Target, an XdhC family protein from Nannocystis (possibly a single domain of it): MSRRLSLSTANLAIFTAVTAVLDGVDRRSAALATVIARTGSAPQVIGARLLLHDDGQLRGTVGGGAIEAQVLAACRAVLDDRLPRRIAAHLVRDLGMCCGGSMEVFIEHLEPPRAEAHA

Starting binder, a 119-residue nanobody: QVQLQESGGGLVQSGGSLRLSCAASRNIFDFIGIGWYRQAPGNQRELVASIYIDGSTNYVDSVKGRFTISRDIAENTVYLQMNSLNPEDTAVYYCKGELLRGSRLVDYWGKGTQVTVSS

Here is the predicted structure of the unmutated complex.
Amino acid sequence: MSRRLSLSTANLAIFTAVTAVLDGVDRRSAALATVIARTGSAPQVIGARLLLHDDGQLRGTVGGGAIEAQVLAACRAVLDDRLPRRIAAHLVRDLGMCCGGSMEVFIEHLEPPRAEAHA
Amino acid sequence: QVQLQESGGGLVQSGGSLRLSCAASRNIFDFIGIGWYRQAPGNQRELVASIYIDGSTNYVDSVKGRFTISRDIAENTVYLQMNSLNPEDTAVYYCKGELLRGSRLVDYWGKGTQVTVSS
Repeated sequence: MSRRLSLSTANLAIFTAVTAVLDGVDRRSAALATVIARTGSAPQVIGARLLLHDDGQLRGTVGGGAIEAQVLAACRAVLDDRLPRRIAAHLVRDLGMCCGGSMEVFIEHLEPPRAEAHA
Repeated sequence: QVQLQESGGGLVQSGGSLRLSCAASRNIFDFIGIGWYRQAPGNQRELVASIYIDGSTNYVDSVKGRFTISRDIAENTVYLQMNSLNPEDTAVYYCKGELLRGSRLVDYWGKGTQVTVSS
């Protein structure tokens, strides 16, 4: 199964925003969440993305509901300490059994290049 | 109608302790996270400690080992236990909660409570 084409097409707005942060055009930092694995009947697809800027602006989704709230909390934690995280997020009715749904999410910190102090 | 109300501030001698309370007008689990921030005169407001929906916490390095954030879910209250206080901790302490509103995390702030540490 090719993963290359689905990422670029589905995530254009997110990749554009990521590039703007990394180029320094956007001076906000951000947390980028990516679904990297799933089990059971989880509604999210691998490669789904969510980007949270440090001012609260949100782009994309990883499925909504309580599972997305868990991911957003992890994104805020990443913004607070600048350390990457991998979390396991579970559907509300899934109490850790294989019959429910879960997903693994990798969250990374993005920040613009430092501005030159004597530019 | 989201309201956060801080209490527990005051004057304390260096080496002393205080416990701040942040009472929320709604279920603590409606917030993706609740944090304490502080602002000394002439400075920017800075993060002190956060507790997230999953119960995990973050602390700024200068308070690690001295401050503890916790929550009482039944009372919809978040606490900041502050031990070994020093004059550098003098500031107005604010409680902040974040809620998802549409495509944006929105910050809600309390009015603040003054903490003054005398030498």

The site has two parts. A target helix presents Ala69, Leu72, Ala73, Arg76, Ala77, Asp80 and Asp81, and the neighbouring stretch from Leu52 to Leu58 offers exposed backbone. The nanobody meets the helix with CDR1, CDR2, framework Leu47 and part of CDR3, while its CDR3 residues 103 to 105 run along that stretch. Numbering is sequential along each chain and follows no antibody scheme.

All structures here are computed models, and every binding outcome is a prediction drawn from them. Each variant is built on, and compared with, the best design so far, called the working design.

## Variant 1: position 52

Tyr52Trp, in CDR2, underperforms the starting design in silico by a wide margin. The tyrosine rests against the target's Arg76 and Ala77 and hydrogen-bonds to Asp80. Tryptophan is bulkier and lacks the hydroxyl, either of which could matter, but the variant yields no reliable binding arrangement to inspect.

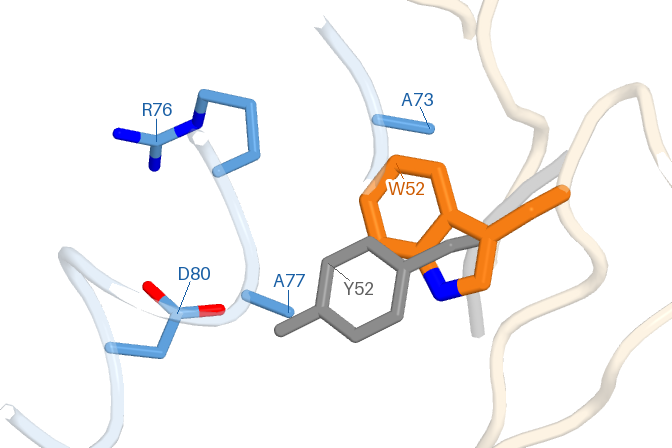
Tyr52Trp beside target Ala73, Arg76, Ala77 and Asp80, with the old side chain gray, the new one orange and target residues blue. These views use one predicted model apiece and draw its polar contacts as dashes; the text goes by what most predictions agree on, which may be fewer bonds.

## Variant 2: position 52

Tyr52His also underperforms heavily in silico, and its placement on the target is again uncertain. Histidine keeps a ring and can hydrogen-bond, but it is shorter and may not reach the target's Asp80. Tyr52 stays.

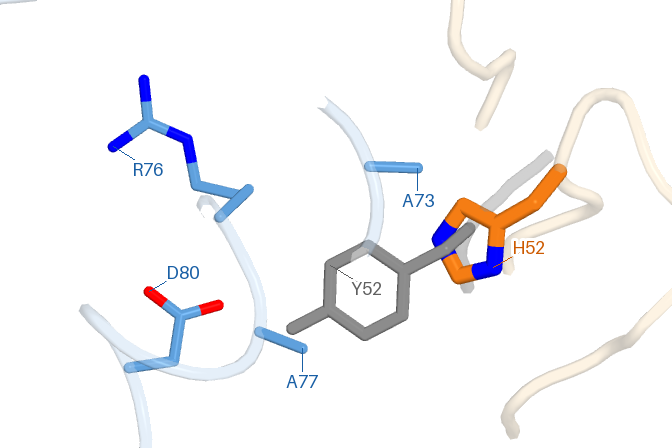
Tyr52His beside target Ala73, Arg76, Ala77 and Asp80.

## Variant 3: position 103

Ser103Arg, in CDR3, strongly outperforms the working design in silico and replaces it. Serine offers only a backbone hydrogen bond to the target's Leu58. Arginine keeps that bond, lies against Leu58, hydrogen-bonds to the backbone of Gly60 and forms a salt bridge with Glu68. Its long, positively charged side chain apparently reaches partners that serine leaves unused.

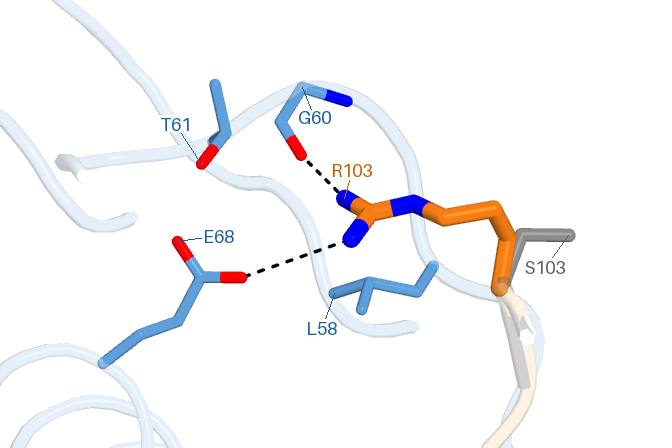
Ser103Arg with target Leu58, Gly60, Thr61 and Glu68.

## Variant 4: position 53

With Ile53Val in CDR2, the prediction is essentially unchanged. Isoleucine only grazes the target's Ala69, Gln70 and Ala73, and valine still grazes both alanines, so there seems little to lose by trimming a carbon. Ile53 is retained.

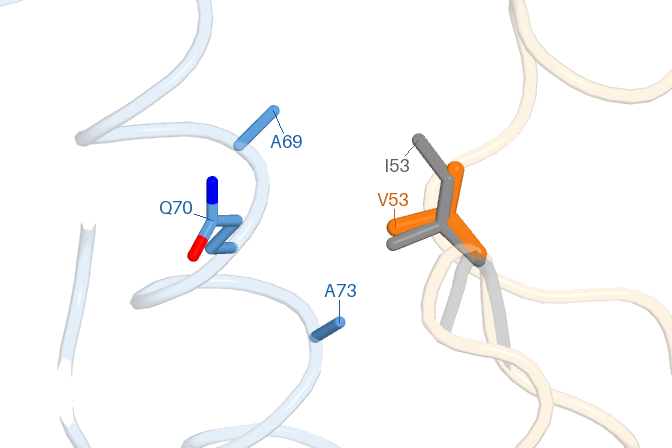
Ile53Val near target Ala69, Gln70 and Ala73.

## Variant 5: positions 29 and 33

Phe29Ser + Gly33Ala, both in CDR1, outperforms in silico and becomes the working design. Position 29 has no lasting contact with the target before or after. The new Ala33 brushes the target's Arg76, and the binder's Ile53 now settles against Ala73. Alanine may steady the loop by restricting its backbone, but the contacts explain little, and neither swap can be credited alone.

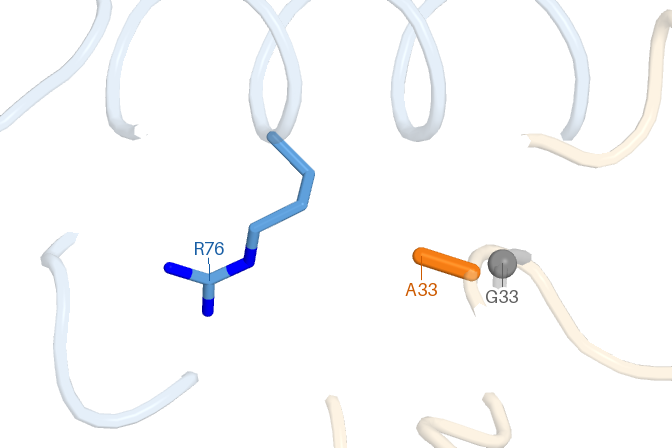
Gly33Ala next to target Arg76.

## Variant 6: position 58

Asn58Gly, in CDR2, runs level with the working design in silico and is not kept. Asparagine touches and hydrogen-bonds to the target's Asp81, whereas glycine makes no persistent contact. The binder's Tyr52 gains packing on Ala73, so the lost bond may be either minor or offset.

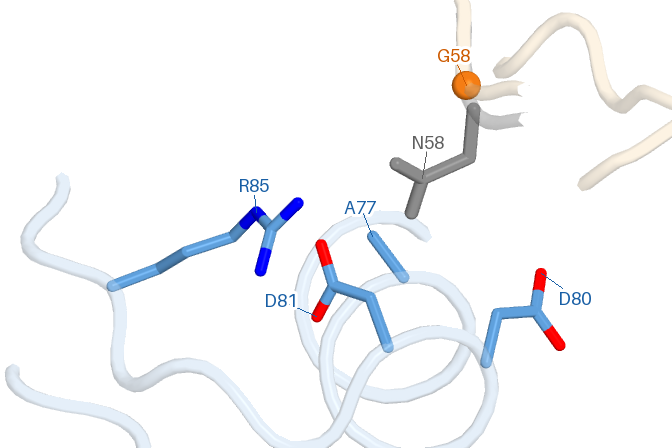
Asn58Gly near target Ala77, Asp80, Asp81 and Arg85.

## Variant 7: position 58

Asn58Tyr makes no appreciable difference to the prediction. The ring lies against the target's Asp80 and Asp81, giving up asparagine's hydrogen bond. The position evidently has room for a large side chain without rewarding this one, and Asn58 remains.

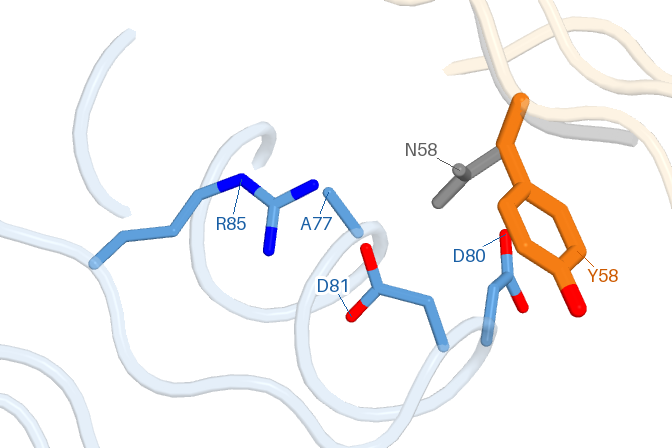
Asn58Tyr near target Ala77, Asp80, Asp81 and Arg85.

## Variant 8: positions 52 and 103

Tyr52Ala + Arg103Ile underperforms severely in silico and is dropped. No dependable model of the complex emerges. Alanine cannot supply tyrosine's ring or its bond to the target's Asp80, and isoleucine cannot form arginine's salt bridge with Glu68. How the loss divides between the swaps is unknown.

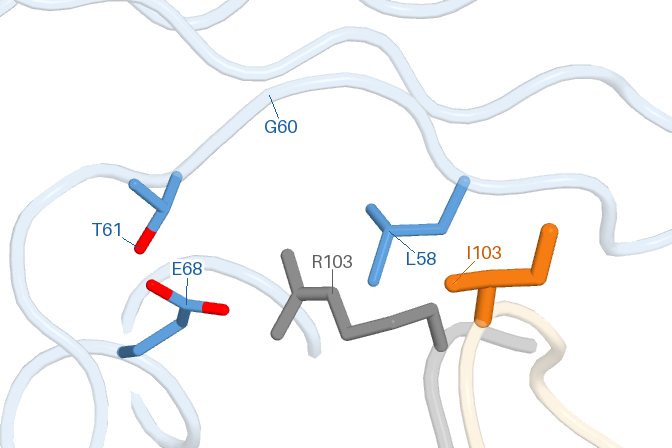
Arg103Ile with target Leu58, Gly60, Thr61 and Glu68.

## Variant 9: position 103

Arg103Val underperforms the working design in silico, so arginine stays. Valine makes a backbone hydrogen bond to the target's Leu58, as serine did, but loses the packing on Leu58 and the links to Gly60 and Glu68. The binder's Ile53 also slips off Ala73. This suggests that arginine's advantage lies in its side chain's reach and charge.

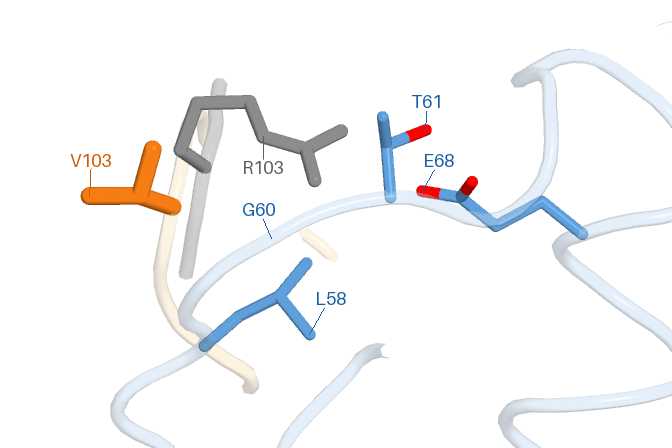
Arg103Val with target Leu58, Gly60, Thr61 and Glu68.

## Variant 10: position 52

For Tyr52Lys, the result is a large underperformance in silico, and the swap is discarded. Lysine might seem a natural partner for the target's Asp80, yet it lies against Ala73 and makes none of tyrosine's contacts with Arg76, Ala77 or Asp80. The binder also loses the hydrogen bonds from Ser50 to Asp80 and from Asn58 to Asp81, along with Ile53's packing on Ala73. Tyrosine probably helps seat the whole CDR2 face.

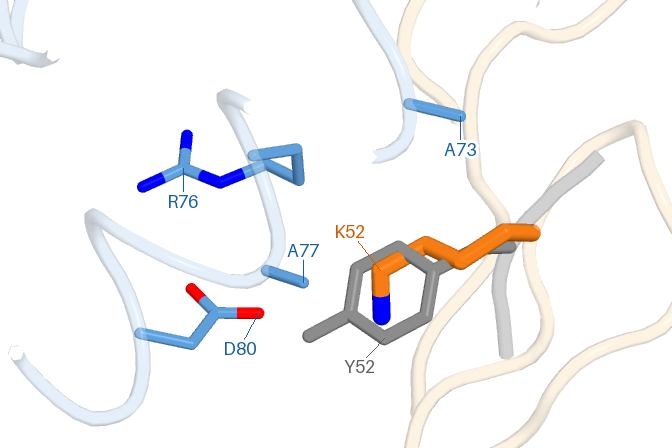
Tyr52Lys beside target Ala73, Arg76, Ala77 and Asp80.

## Variant 11: positions 32 and 104

Ile32Met + Arg104Asn, in CDR1 and CDR3, underperforms in silico and is set aside. Isoleucine covers the target's Ala69, Leu72 and Ala73, while methionine holds only Ala69. Arg104 has a salt bridge to the target's Asp55 and a hydrogen bond to its backbone, and rests on Gly56 and Gln57. The shorter, neutral asparagine merely skims Gly56, Gln57 and Leu58. Either set of losses could account for the result.

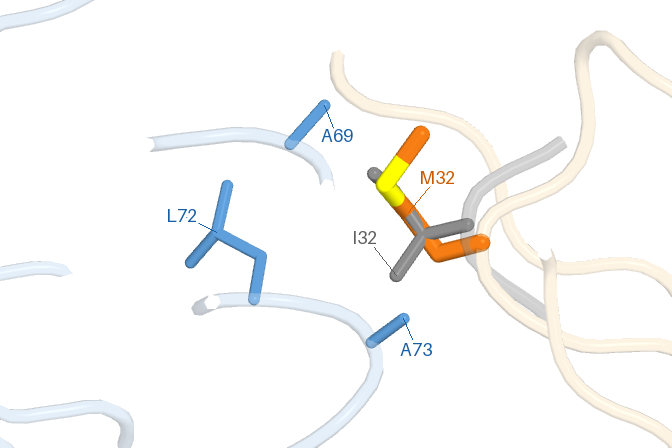
Ile32Met against target Ala69, Leu72 and Ala73.

## Variant 12: position 50

Ser50Thr, in CDR2, performs on a par with the working design in silico. Both hydroxyls hydrogen-bond to the target's Asp80. Packing on Ala73 passes from the binder's Ile53 to its Tyr52, seemingly an even trade. Serine is kept.

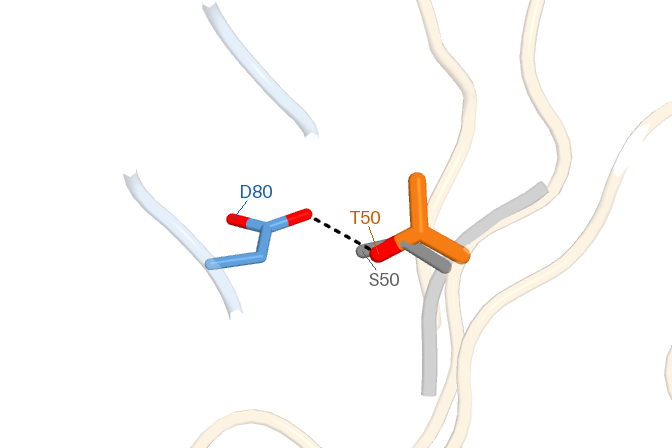
Ser50Thr beside target Asp80.

## Variant 13: position 53

The prediction hardly moves with Ile53Leu, which is not adopted. Isoleucine now rests on the target's Ala69 and Ala73, and leucine on Ala69 alone, while the binder's Asn58 gains a hydrogen bond to the backbone of Ala77. As with valine, the exact hydrophobic shape appears to matter little.

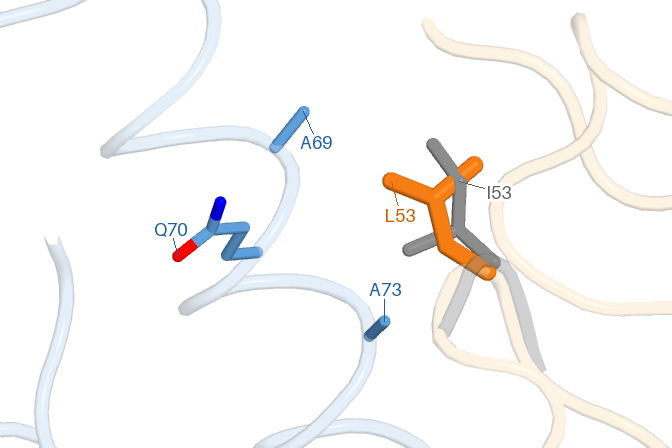
Ile53Leu near target Ala69, Gln70 and Ala73.

## Variant 14: positions 53 and 58

Ile53Leu + Asn58Thr roughly matches the working design in silico and does not replace it. Here leucine covers both Ala69 and Ala73 of the target. Threonine loses the hydrogen bond to Asp81 and sits only loosely by Asp80, Asp81 and Arg85, another sign that this bond is dispensable.

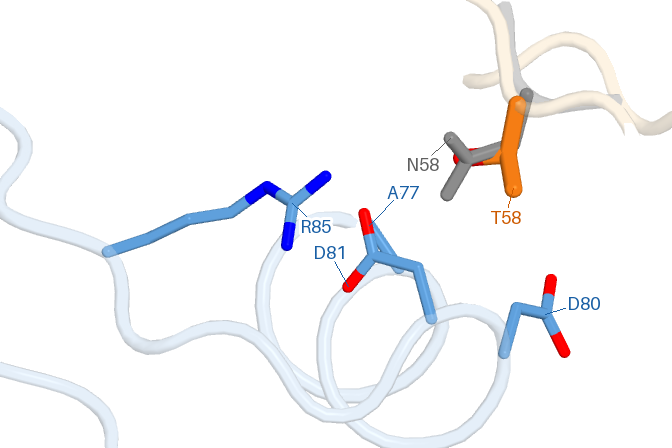
Asn58Thr near target Ala77, Asp80, Asp81 and Arg85.

## Variant 15: position 100

Leu100Ile, in CDR3, brings no clear change in silico. Isoleucine preserves leucine's hydrophobic contact with the target's Leu72 and adds one with Ala69. The extra contact gives no predicted benefit, and Leu100 stays.

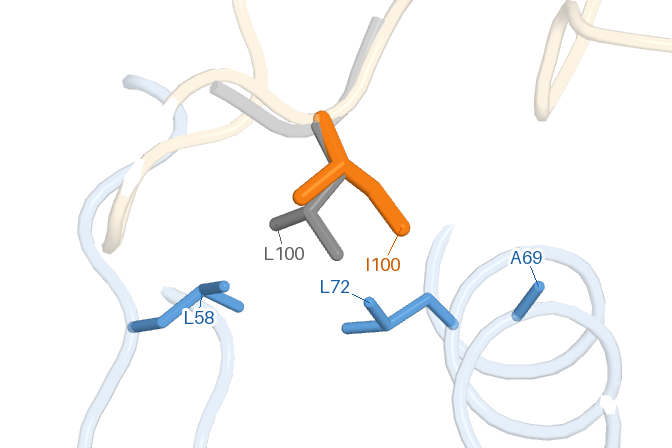
Leu100Ile near target Leu58, Ala69 and Leu72.

## Variant 16: position 98

Glu98Asp, in CDR3, comes out about even in silico and is not carried forward. Glutamate lies against the target's Arg76 and forms a salt bridge with it. The shorter aspartate scarcely reaches Arg76, and the binder's Ile53 loses its packing on Ala73. The contacts do not explain why this costs so little, though the retained negative charge may help.

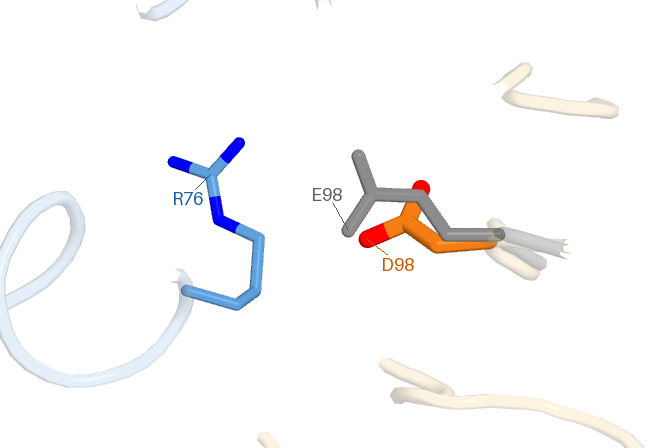
Glu98Asp beside target Arg76.

## The final design

The best design overall is variant 5, carrying Phe29Ser + Gly33Ala + Ser103Arg. It far outperforms the starting nanobody in silico, and its interface is modelled with confidence.

Final sequence: QVQLQESGGGLVQSGGSLRLSCAASRNISDFIAIGWYRQAPGNQRELVASIYIDGSTNYVDSVKGRFTISRDIAENTVYLQMNSLNPEDTAVYYCKGELLRGRRLVDYWGKGTQVTVSS

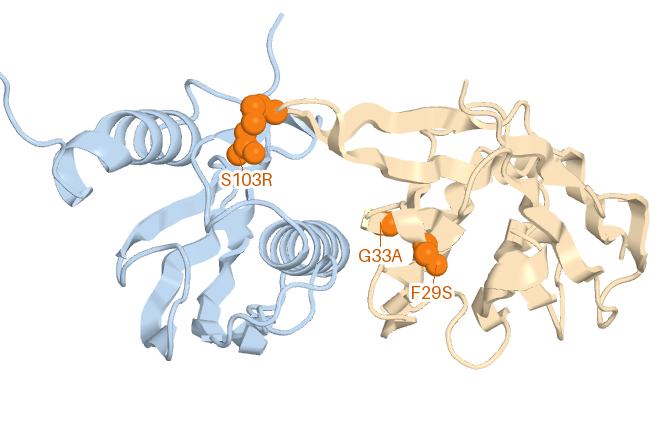
The whole final complex, with the target pale blue, the binder pale orange and the side chains that differ from the start as orange spheres.

## What this target wants

The predictions favor two anchors on the binder. Position 52 wants tyrosine, with its ring against the target's Arg76 and Ala77 and its hydroxyl at Asp80. Position 103 wants a long, positive side chain, with arginine spanning the target's Leu58, Gly60 and Glu68.

Around these, the favored design keeps hydrophobic Ile32 and Leu100 over the target's Leu72, Arg104 at Asp55, and Leu105 against Leu52 and the backbone of Gly56. The evidence for Ile32 and Arg104 is joint, as it is for Ser29 and Ala33, and Leu105 is untested. There is latitude for serine or threonine at binder position 50, aliphatic residues at 53, leucine or isoleucine at 100, either acid at 98 and varied side chains at 58.

The predictions argue against tryptophan, histidine or lysine at 52, short neutral residues at 103, and the pairs Tyr52Ala + Arg103Ile and Ile32Met + Arg104Asn.